# Substitutions in a nanobody against a tomato TF-B3 domain-containing protein

A leucine in a loop just past a helix marked this site on the target, a TF-B3 domain-containing protein from Solanum lycopersicum. Every structure here was computed, and every effect was judged from a predicted interface rather than measured.

Target sequence: GRRKAITCKVRNVHDKYGADIFRSGRATQPKNPYFVAKMRAKMRNQLYVPIDVVRDYKLELPPTMIIRDSVGREFETKVNKWSNGTTWLVGGWRNLCRWNLVEKDDRCICEFVRGKCGRVLYLQIQVLYEGSNSHRNNK

Starting nanobody: EVQLVESGGGLVQAGGSLRLSCVASGITVGSAKLAWYRQPPGNERDWVATIGRKRIYYADSVKGRFTVSRDNAKNTLYLQMNSLEPEDTATYYCWDLVNLIWGQGTLVTVSS

Here is the predicted structure of the unmutated complex.
Amino acid sequence: GRRKAITCKVRNVHDKYGADIFRSGRATQPKNPYFVAKMRAKMRNQLYVPIDVVRDYKLELPPTMIIRDSVGREFETKVNKWSNGTTWLVGGWRNLCRWNLVEKDDRCICEFVRGKCGRVLYLQIQVLYEGSNSHRNNK
Amino acid sequence: EVQLVESGGGLVQAGGSLRLSCVASGITVGSAKLAWYRQPPGNERDWVATIGRKRIYYADSVKGRFTVSRDNAKNTLYLQMNSLEPEDTATYYCWDLVNLIWGQGTLVTVSS
Repeated sequence: GRRKAITCKVRNVHDKYGADIFRSGRATQPKNPYFVAKMRAKMRNQLYVPIDVVRDYKLELPPTMIIRDSVGREFETKVNKWSNGTTWLVGGWRNLCRWNLVEKDDRCICEFVRGKCGRVLYLQIQVLYEGSNSHRNNK
Repeated sequence: EVQLVESGGGLVQAGGSLRLSCVASGITVGSAKLAWYRQPPGNERDWVATIGRKRIYYADSVKGRFTVSRDNAKNTLYLQMNSLEPEDTATYYCWDLVNLIWGQGTLVTVSS
């Protein structure tokens, strides 16, 4: 039967950043592996990829990968692995942030779009602008 | 509900100037995050400039020649284009970053 909402309808890794977005309908929860990042001041130059997302979805991240913004523009970005095991996207990420005016406290839904063989084709980015506050919603 | 309507495109000689307008409804231009894009014939849309409340960014190819501004009383975003070159020929579009809405575009043709 219908279990009480298996609580896992929303991806739990970063519930504090994504759960309210999906519950309220501000954006649709991706079907592909994803994470939601909340931008801090330094994150316009580099984007952290949560290790549990990579591990749990068994993602193979090449040394460079394409990121794509909401208008379909593609940016080539480097995938840097640091000695502490963290993974960061750099290079093209900064350009995407400039073109899309990404600022502190904005949130980015980052979806790994994979091809037929399961290999990541690109990272799709949707920016949710907190300063503009579209969640006033009314509809 | 949100609408963006561009105007001001036309034919101009190289070296000339044009001012494009993007009149908005359903949003307040003074606080919006807006961008100009252009699509040269047969090519993909290229980013031109993005304007928010505090910051304006320009593509390198237009920096120094193009200026974005807005008139809050008319709820209008402007693109002043100076020193136009034939490669600036394109349909120019206004884009609302937040609501993900395009205008219909206005054609700029720069003849040599």

Numbering runs sequentially along each chain. At the start, that leucine, target L101, lay against binder K33 in CDR1 and T50 and Y57 in CDR2. The binder's CDR3 reached target Y129, while its Y37, W95 and W102 gathered around target V71. Each trial altered the best design so far, called the parent.

## Trial 1: I51L/Y57G

The I51L/Y57G variant was predicted to perform far worse than the parent. In CDR2, binder Y57 had rested on target R98 and L101, while binder I51 only grazed that leucine. The variant could not be placed reliably. Glycine may have removed useful packing and loosened the backbone, but its effect was not separated from that of I51L.

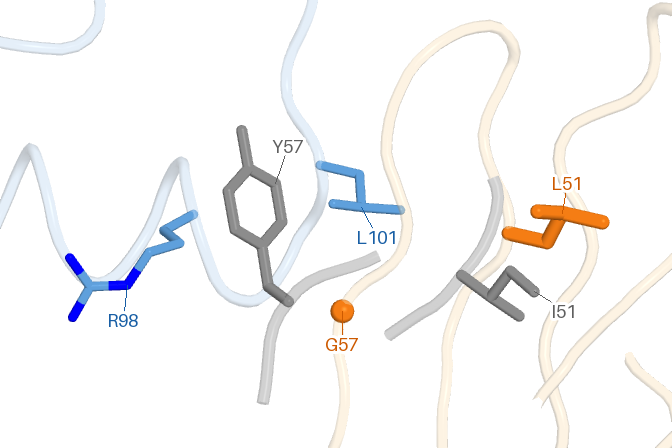
Y57G and I51L near target R98 and L101, with old side chains gray, new ones orange and target residues blue. Each close-up shows one of several predicted models, with close polar atoms joined by dashes; the description keeps to bonds found in a majority of the models.

## Trial 2: L100R

Incorporating L100R was predicted to boost affinity. This CDR3 leucine had brushed target S70, and arginine brushed both S70 and Q126. A long polar side chain may suit those polar neighbors, although such faint contacts explained little. L100R was carried forward.

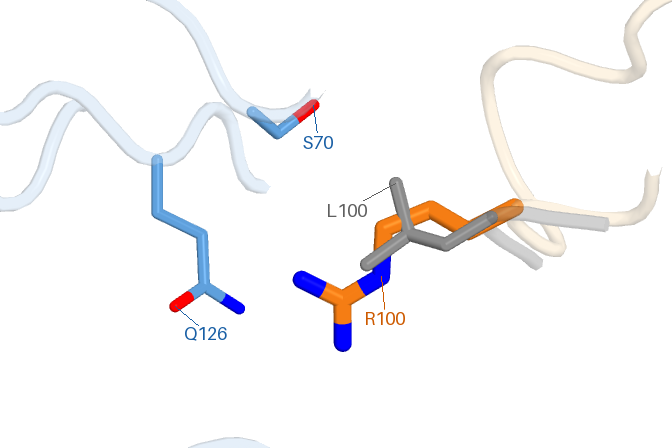
L100R beside target S70 and Q126.

## Trial 3: T50D/R55N/V98L/R100Y

Variant T50D/R55N/V98L/R100Y was modelled as a severely compromised binder, with no dependable pose. Binder T50 had hydrogen-bonded to the backbone of target W99 and lain against W99 and L101, while binder V98 met target Y129 and S132. Aspartate may have been costly in the nonpolar setting of position 50, though any of the substitutions could have contributed.

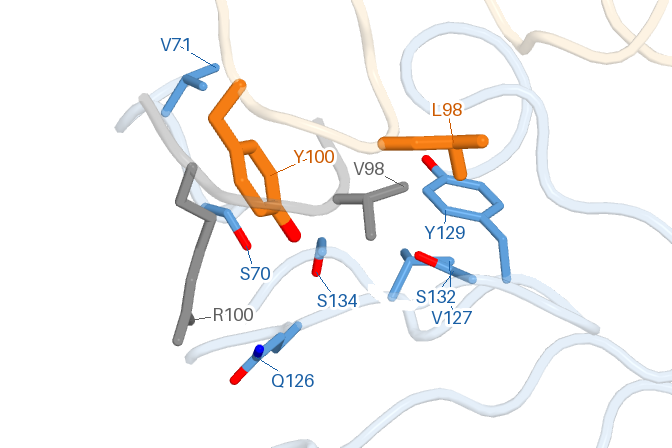
R100Y and V98L with target S70, Q126, Y129 and S132.

## Trial 4: K33Y

The K33Y mutant was expected to bind far less avidly than the parent. Binder K33 had leaned on target L101 and Y129 while forming salt bridges with target E103 and D106. Tyrosine kept the packing but lost the bridges, and the pose moved. This CDR1 position apparently needed positive charge as well as a nonpolar stem.

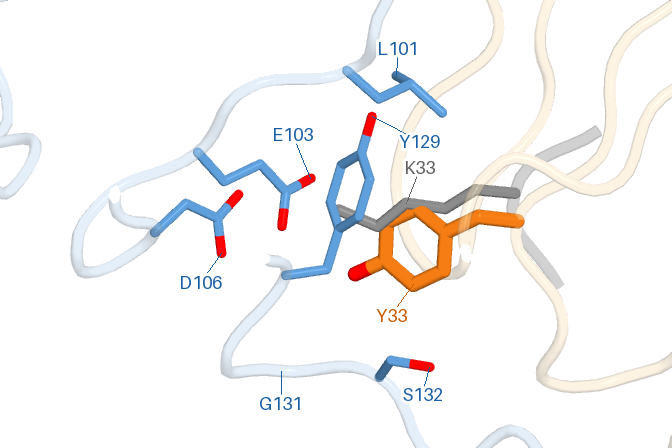
K33Y among target L101, E103, D106 and Y129.

## Trial 5: A32S

In the prediction, the A32S change seemed to hurt. Neither alanine nor serine at this CDR1 position touched the target consistently, so the contacts did not explain the loss.

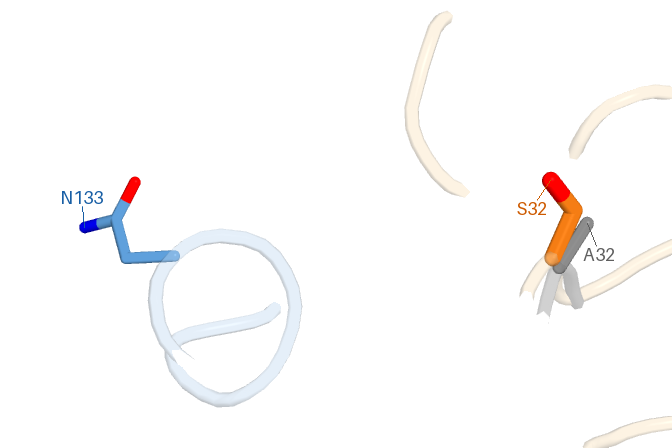
A32S with target N133.

## Trial 6: R55N/I56S/N99R/R100K

Against the target, R55N/I56S/N99R/R100K was computed to perform far worse than the parent. In CDR2, binder R55 had sat near the like charge of target R44, and binder I56 had no lasting contact. In CDR3, binder N99 had skimmed target H135, and binder R100 had skimmed target S70 and Q126. No trustworthy pose emerged, and these sparse contacts left the cause open.

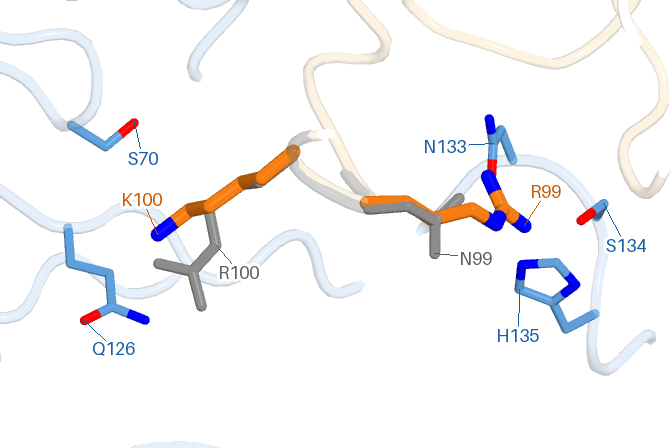
R100K and N99R laid onto the parent's pose, near target S70, Q126 and H135.

## Trial 7: S31T/G52I/Y57M/L97R

Introducing S31T/G52I/Y57M/L97R sharply reduced predicted affinity and left the pose uncertain. Binder L97 in CDR3 had nestled against target N100 and Y129, where arginine might have buried a charge. In CDR2, G52I added bulk near target L101, and Y57M removed a ring that had lain on target R98 and L101. Binder S31 had no regular partner. No single substitution could be blamed.

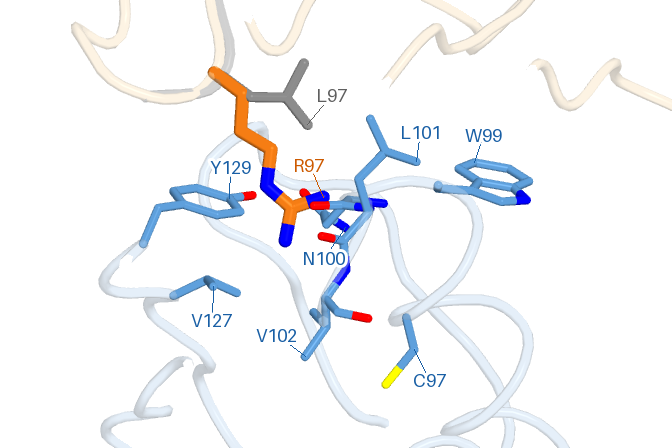
L97R laid onto the parent's pose, among target W99, N100, L101 and Y129.

## Trial 8: T50S/Y57P

Variant T50S/Y57P behaved as an improved binder in the prediction. Binder S50 kept the hydrogen bond to the backbone of target W99 and the contact with L101, though it no longer packed against W99. Binder P57 still covered target R98 and L101.

The pose shifted: binder W47 now met target R98, the backbone of binder Y58 hydrogen-bonded to that arginine, and binder N99 hydrogen-bonded to target R136. The smaller CDR2 side chains may together have allowed a better seating. Both were carried forward.

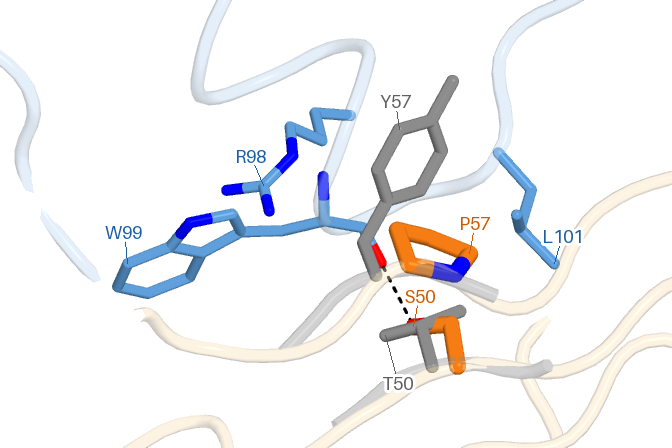
T50S and Y57P beside target R98, W99 and L101.

## Trial 9: T28A/R55G/L97Y/N99Y

The T28A/R55G/L97Y/N99Y mutant was expected to bind much less avidly than the parent. Binder Y97 retained leucine's packing and added a hydrogen bond to the backbone of target W99, but binder S50 lost its own bond there. Also gone were the hydrogen bonds from binder N99 to target R136 and from binder K33 to the backbone of target L101, along with the contact of binder P57 with target R98. Binder A28 and G55 found no stable partners. One new bond evidently could not offset the wider losses.

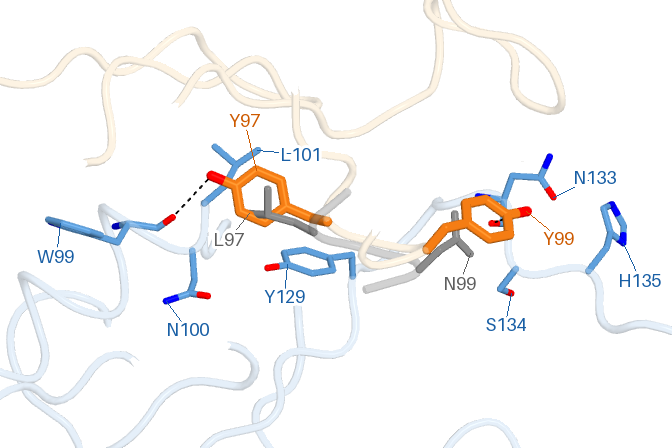
L97Y and N99Y with target W99, N100, L101, Y129 and S134.

## Trial 10: R55L

The R55L change seemed to hurt predicted binding badly. Leucine removed the like-charge pairing with target R44 and packed against R44 and E103, while binder R53 gained hydrogen bonds to target E103 and K104. However, binder Y37 left target V71, binder S50 lost its bond to target W99, and binder P57 left target R98. A locally attractive fit in CDR2 appeared to come at the expense of the central contacts.

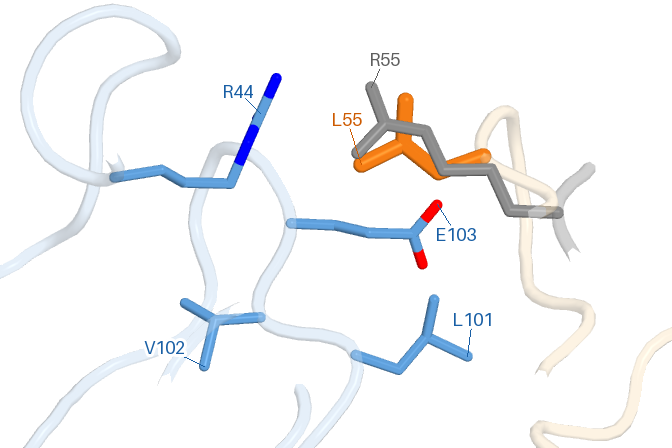
R55L near target R44, L101, V102 and E103.

## Trial 11: R53Y

The R53Y variant was predicted to perform on par with the parent. Binder R53 in CDR2 had only grazed target G131, and tyrosine held no contact, suggesting a peripheral side chain. Binder R55 gained a salt bridge with target E103 without evident net benefit, and the parent was retained.

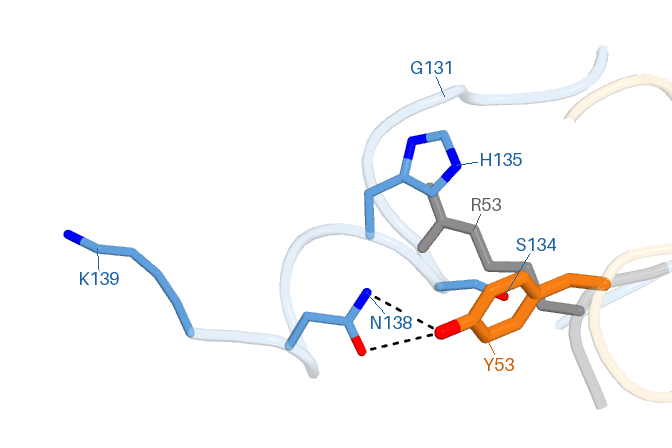
R53Y with target G131, S134 and H135.

## Trial 12: T28S/S31D/P57K/L97I

Incorporating T28S/S31D/P57K/L97I greatly lowered computed affinity, and the binder had no convincing placement. The two CDR1 residues had made little or no contact. Binder P57 and L97, however, had both pressed on target L101, and lysine at 57 would bring positive charge toward target R98. Disturbing this patch was a plausible but unproven cause.

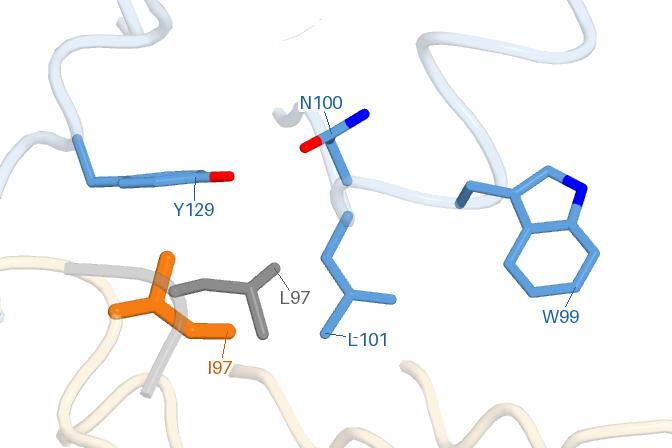
L97I among target W99, N100, L101 and Y129.

## Trial 13: K33R/I51Y/R53P/N99D

Variant K33R/I51Y/R53P/N99D was modelled as an improved binder. Binder R33 preserved lysine's packing on target L101 and Y129 and its hydrogen bond to the L101 backbone, but its salt bridge went to target D106 instead of E103. Binder R55 now paired with target E103 and hydrogen-bonded to the backbone of target C97, while binder K54 also settled against the glutamate.

Binder Y51 scarcely touched the target, P53 had no persistent contact, and D99 gave up the bond to target R136. Providing each acidic residue with its own arginine may have helped, although no substitution was tested alone. All four were carried forward.

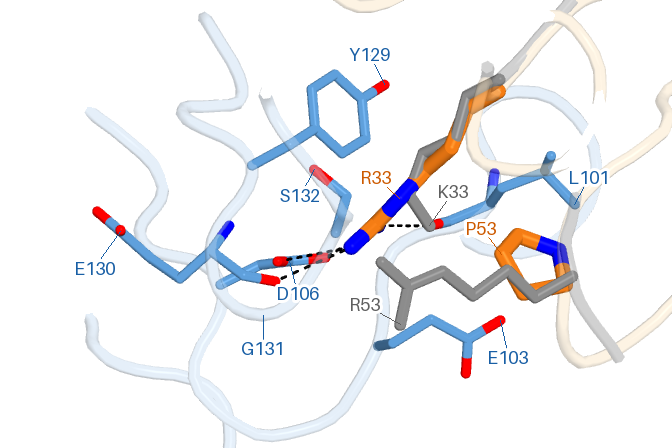
K33R and R53P with target L101, E103, D106, Y129 and G131.

## Trial 14: K54S/R55T/D99H/R100E

The K54S/R55T/D99H/R100E mutant was expected to bind far less avidly than the parent, and its pose was unresolved. Binder K54 and R55 had engaged target E103, with the arginine also bonding to the backbone of target C97 and V102. Short, neutral side chains probably could not sustain that network. R100E also reversed a charge beside target Q126, whereas binder D99 had no contact to lose.

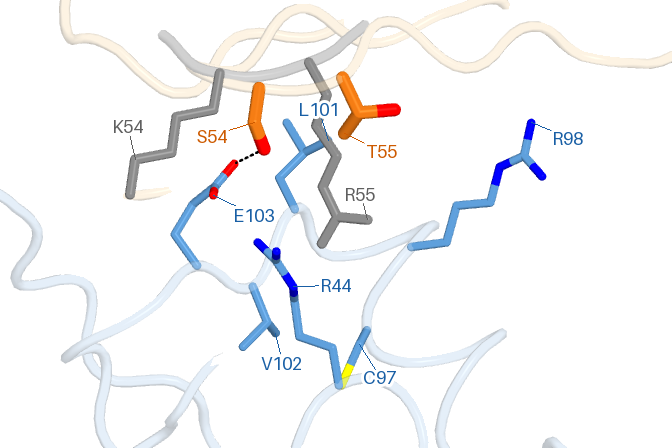
R55T and K54S near target R44, C97, V102 and E103.

## Trial 15: T28I/S31T/Y58A/R100N

The T28I/S31T/Y58A/R100N change seemed to hurt greatly, yielding no reliable predicted pose. Binder T28 and S31 had lacked firm contacts, binder Y58 had bonded to target R98 through its backbone, and binder R100 had rested on target Q126. Alanine can make the same backbone bond, so any harm from Y58A may have been indirect.

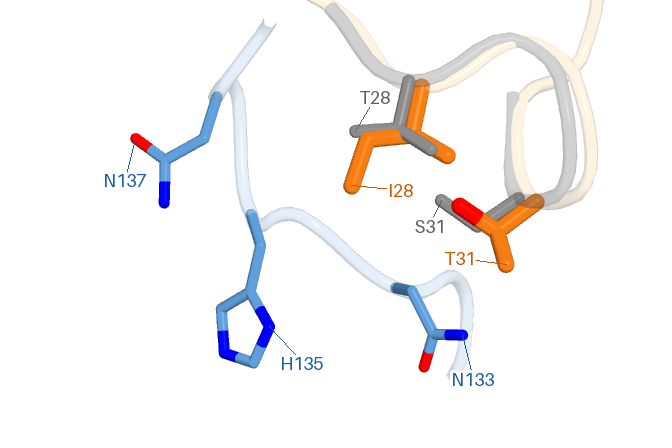
T28I and S31T laid onto the parent's pose, near target N133, H135 and N137.

## Trial 16: I27L/G52H/Y58E/V98T

The I27L/G52H/Y58E/V98T variant was computed to perform far worse than the parent and could not be positioned with confidence. Binder I27 had merely brushed target R136 and N138, and binder Y58 had supplied its backbone bond. Histidine at 52 may have crowded target L101, and threonine at 98 may have offered target Y129 too polar a surface, but these effects were not separable.

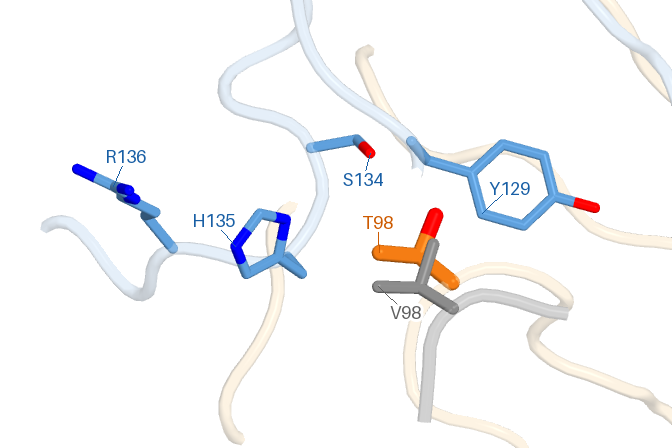
V98T with target Y129, S134, H135 and R136.

## What the target wanted from a binder

The best design came from trial 13 and carried K33R/T50S/I51Y/R53P/Y57P/N99D/L100R. It was predicted to bind far better than the start, with a confidently modelled interface.

Final nanobody: EVQLVESGGGLVQAGGSLRLSCVASGITVGSARLAWYRQPPGNERDWVASYGPKRIPYADSVKGRFTVSRDNAKNTLYLQMNSLEPEDTATYYCWDLVDRIWGQGTLVTVSS

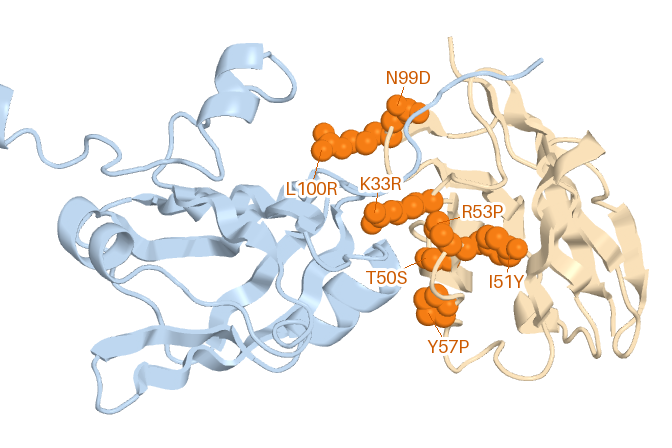
The whole final complex, with the target pale blue, the binder pale orange and side chains that differ from the start as orange spheres.

The predictions favored a binder that surrounded target L101 and complemented the acidic residues nearby. Binder position 33 suited a long, positive side chain, and arginine at 55 was preferred despite its proximity to target R44. Compact serine and proline worked as a pair at binder 50 and 57. In CDR3, aliphatic L97 and V98 covered target Y129, and arginine was favored over leucine at 100. Other contacts were never varied: binder Y37, W95 and W102 on target V71, binder W47 on target W99, and binder E44 and D46 paired with target R73.

The predictions argued most directly against tyrosine at binder 33, leucine at 55 and, less strongly, serine at 32. Enlarging binder G52 or replacing Y58, L97, V98 or R100 also fared poorly, though only in combinations. Above all, they favored preserving the packing and backbone hydrogen bonds along target R98 to L101 over new contacts gained at their expense.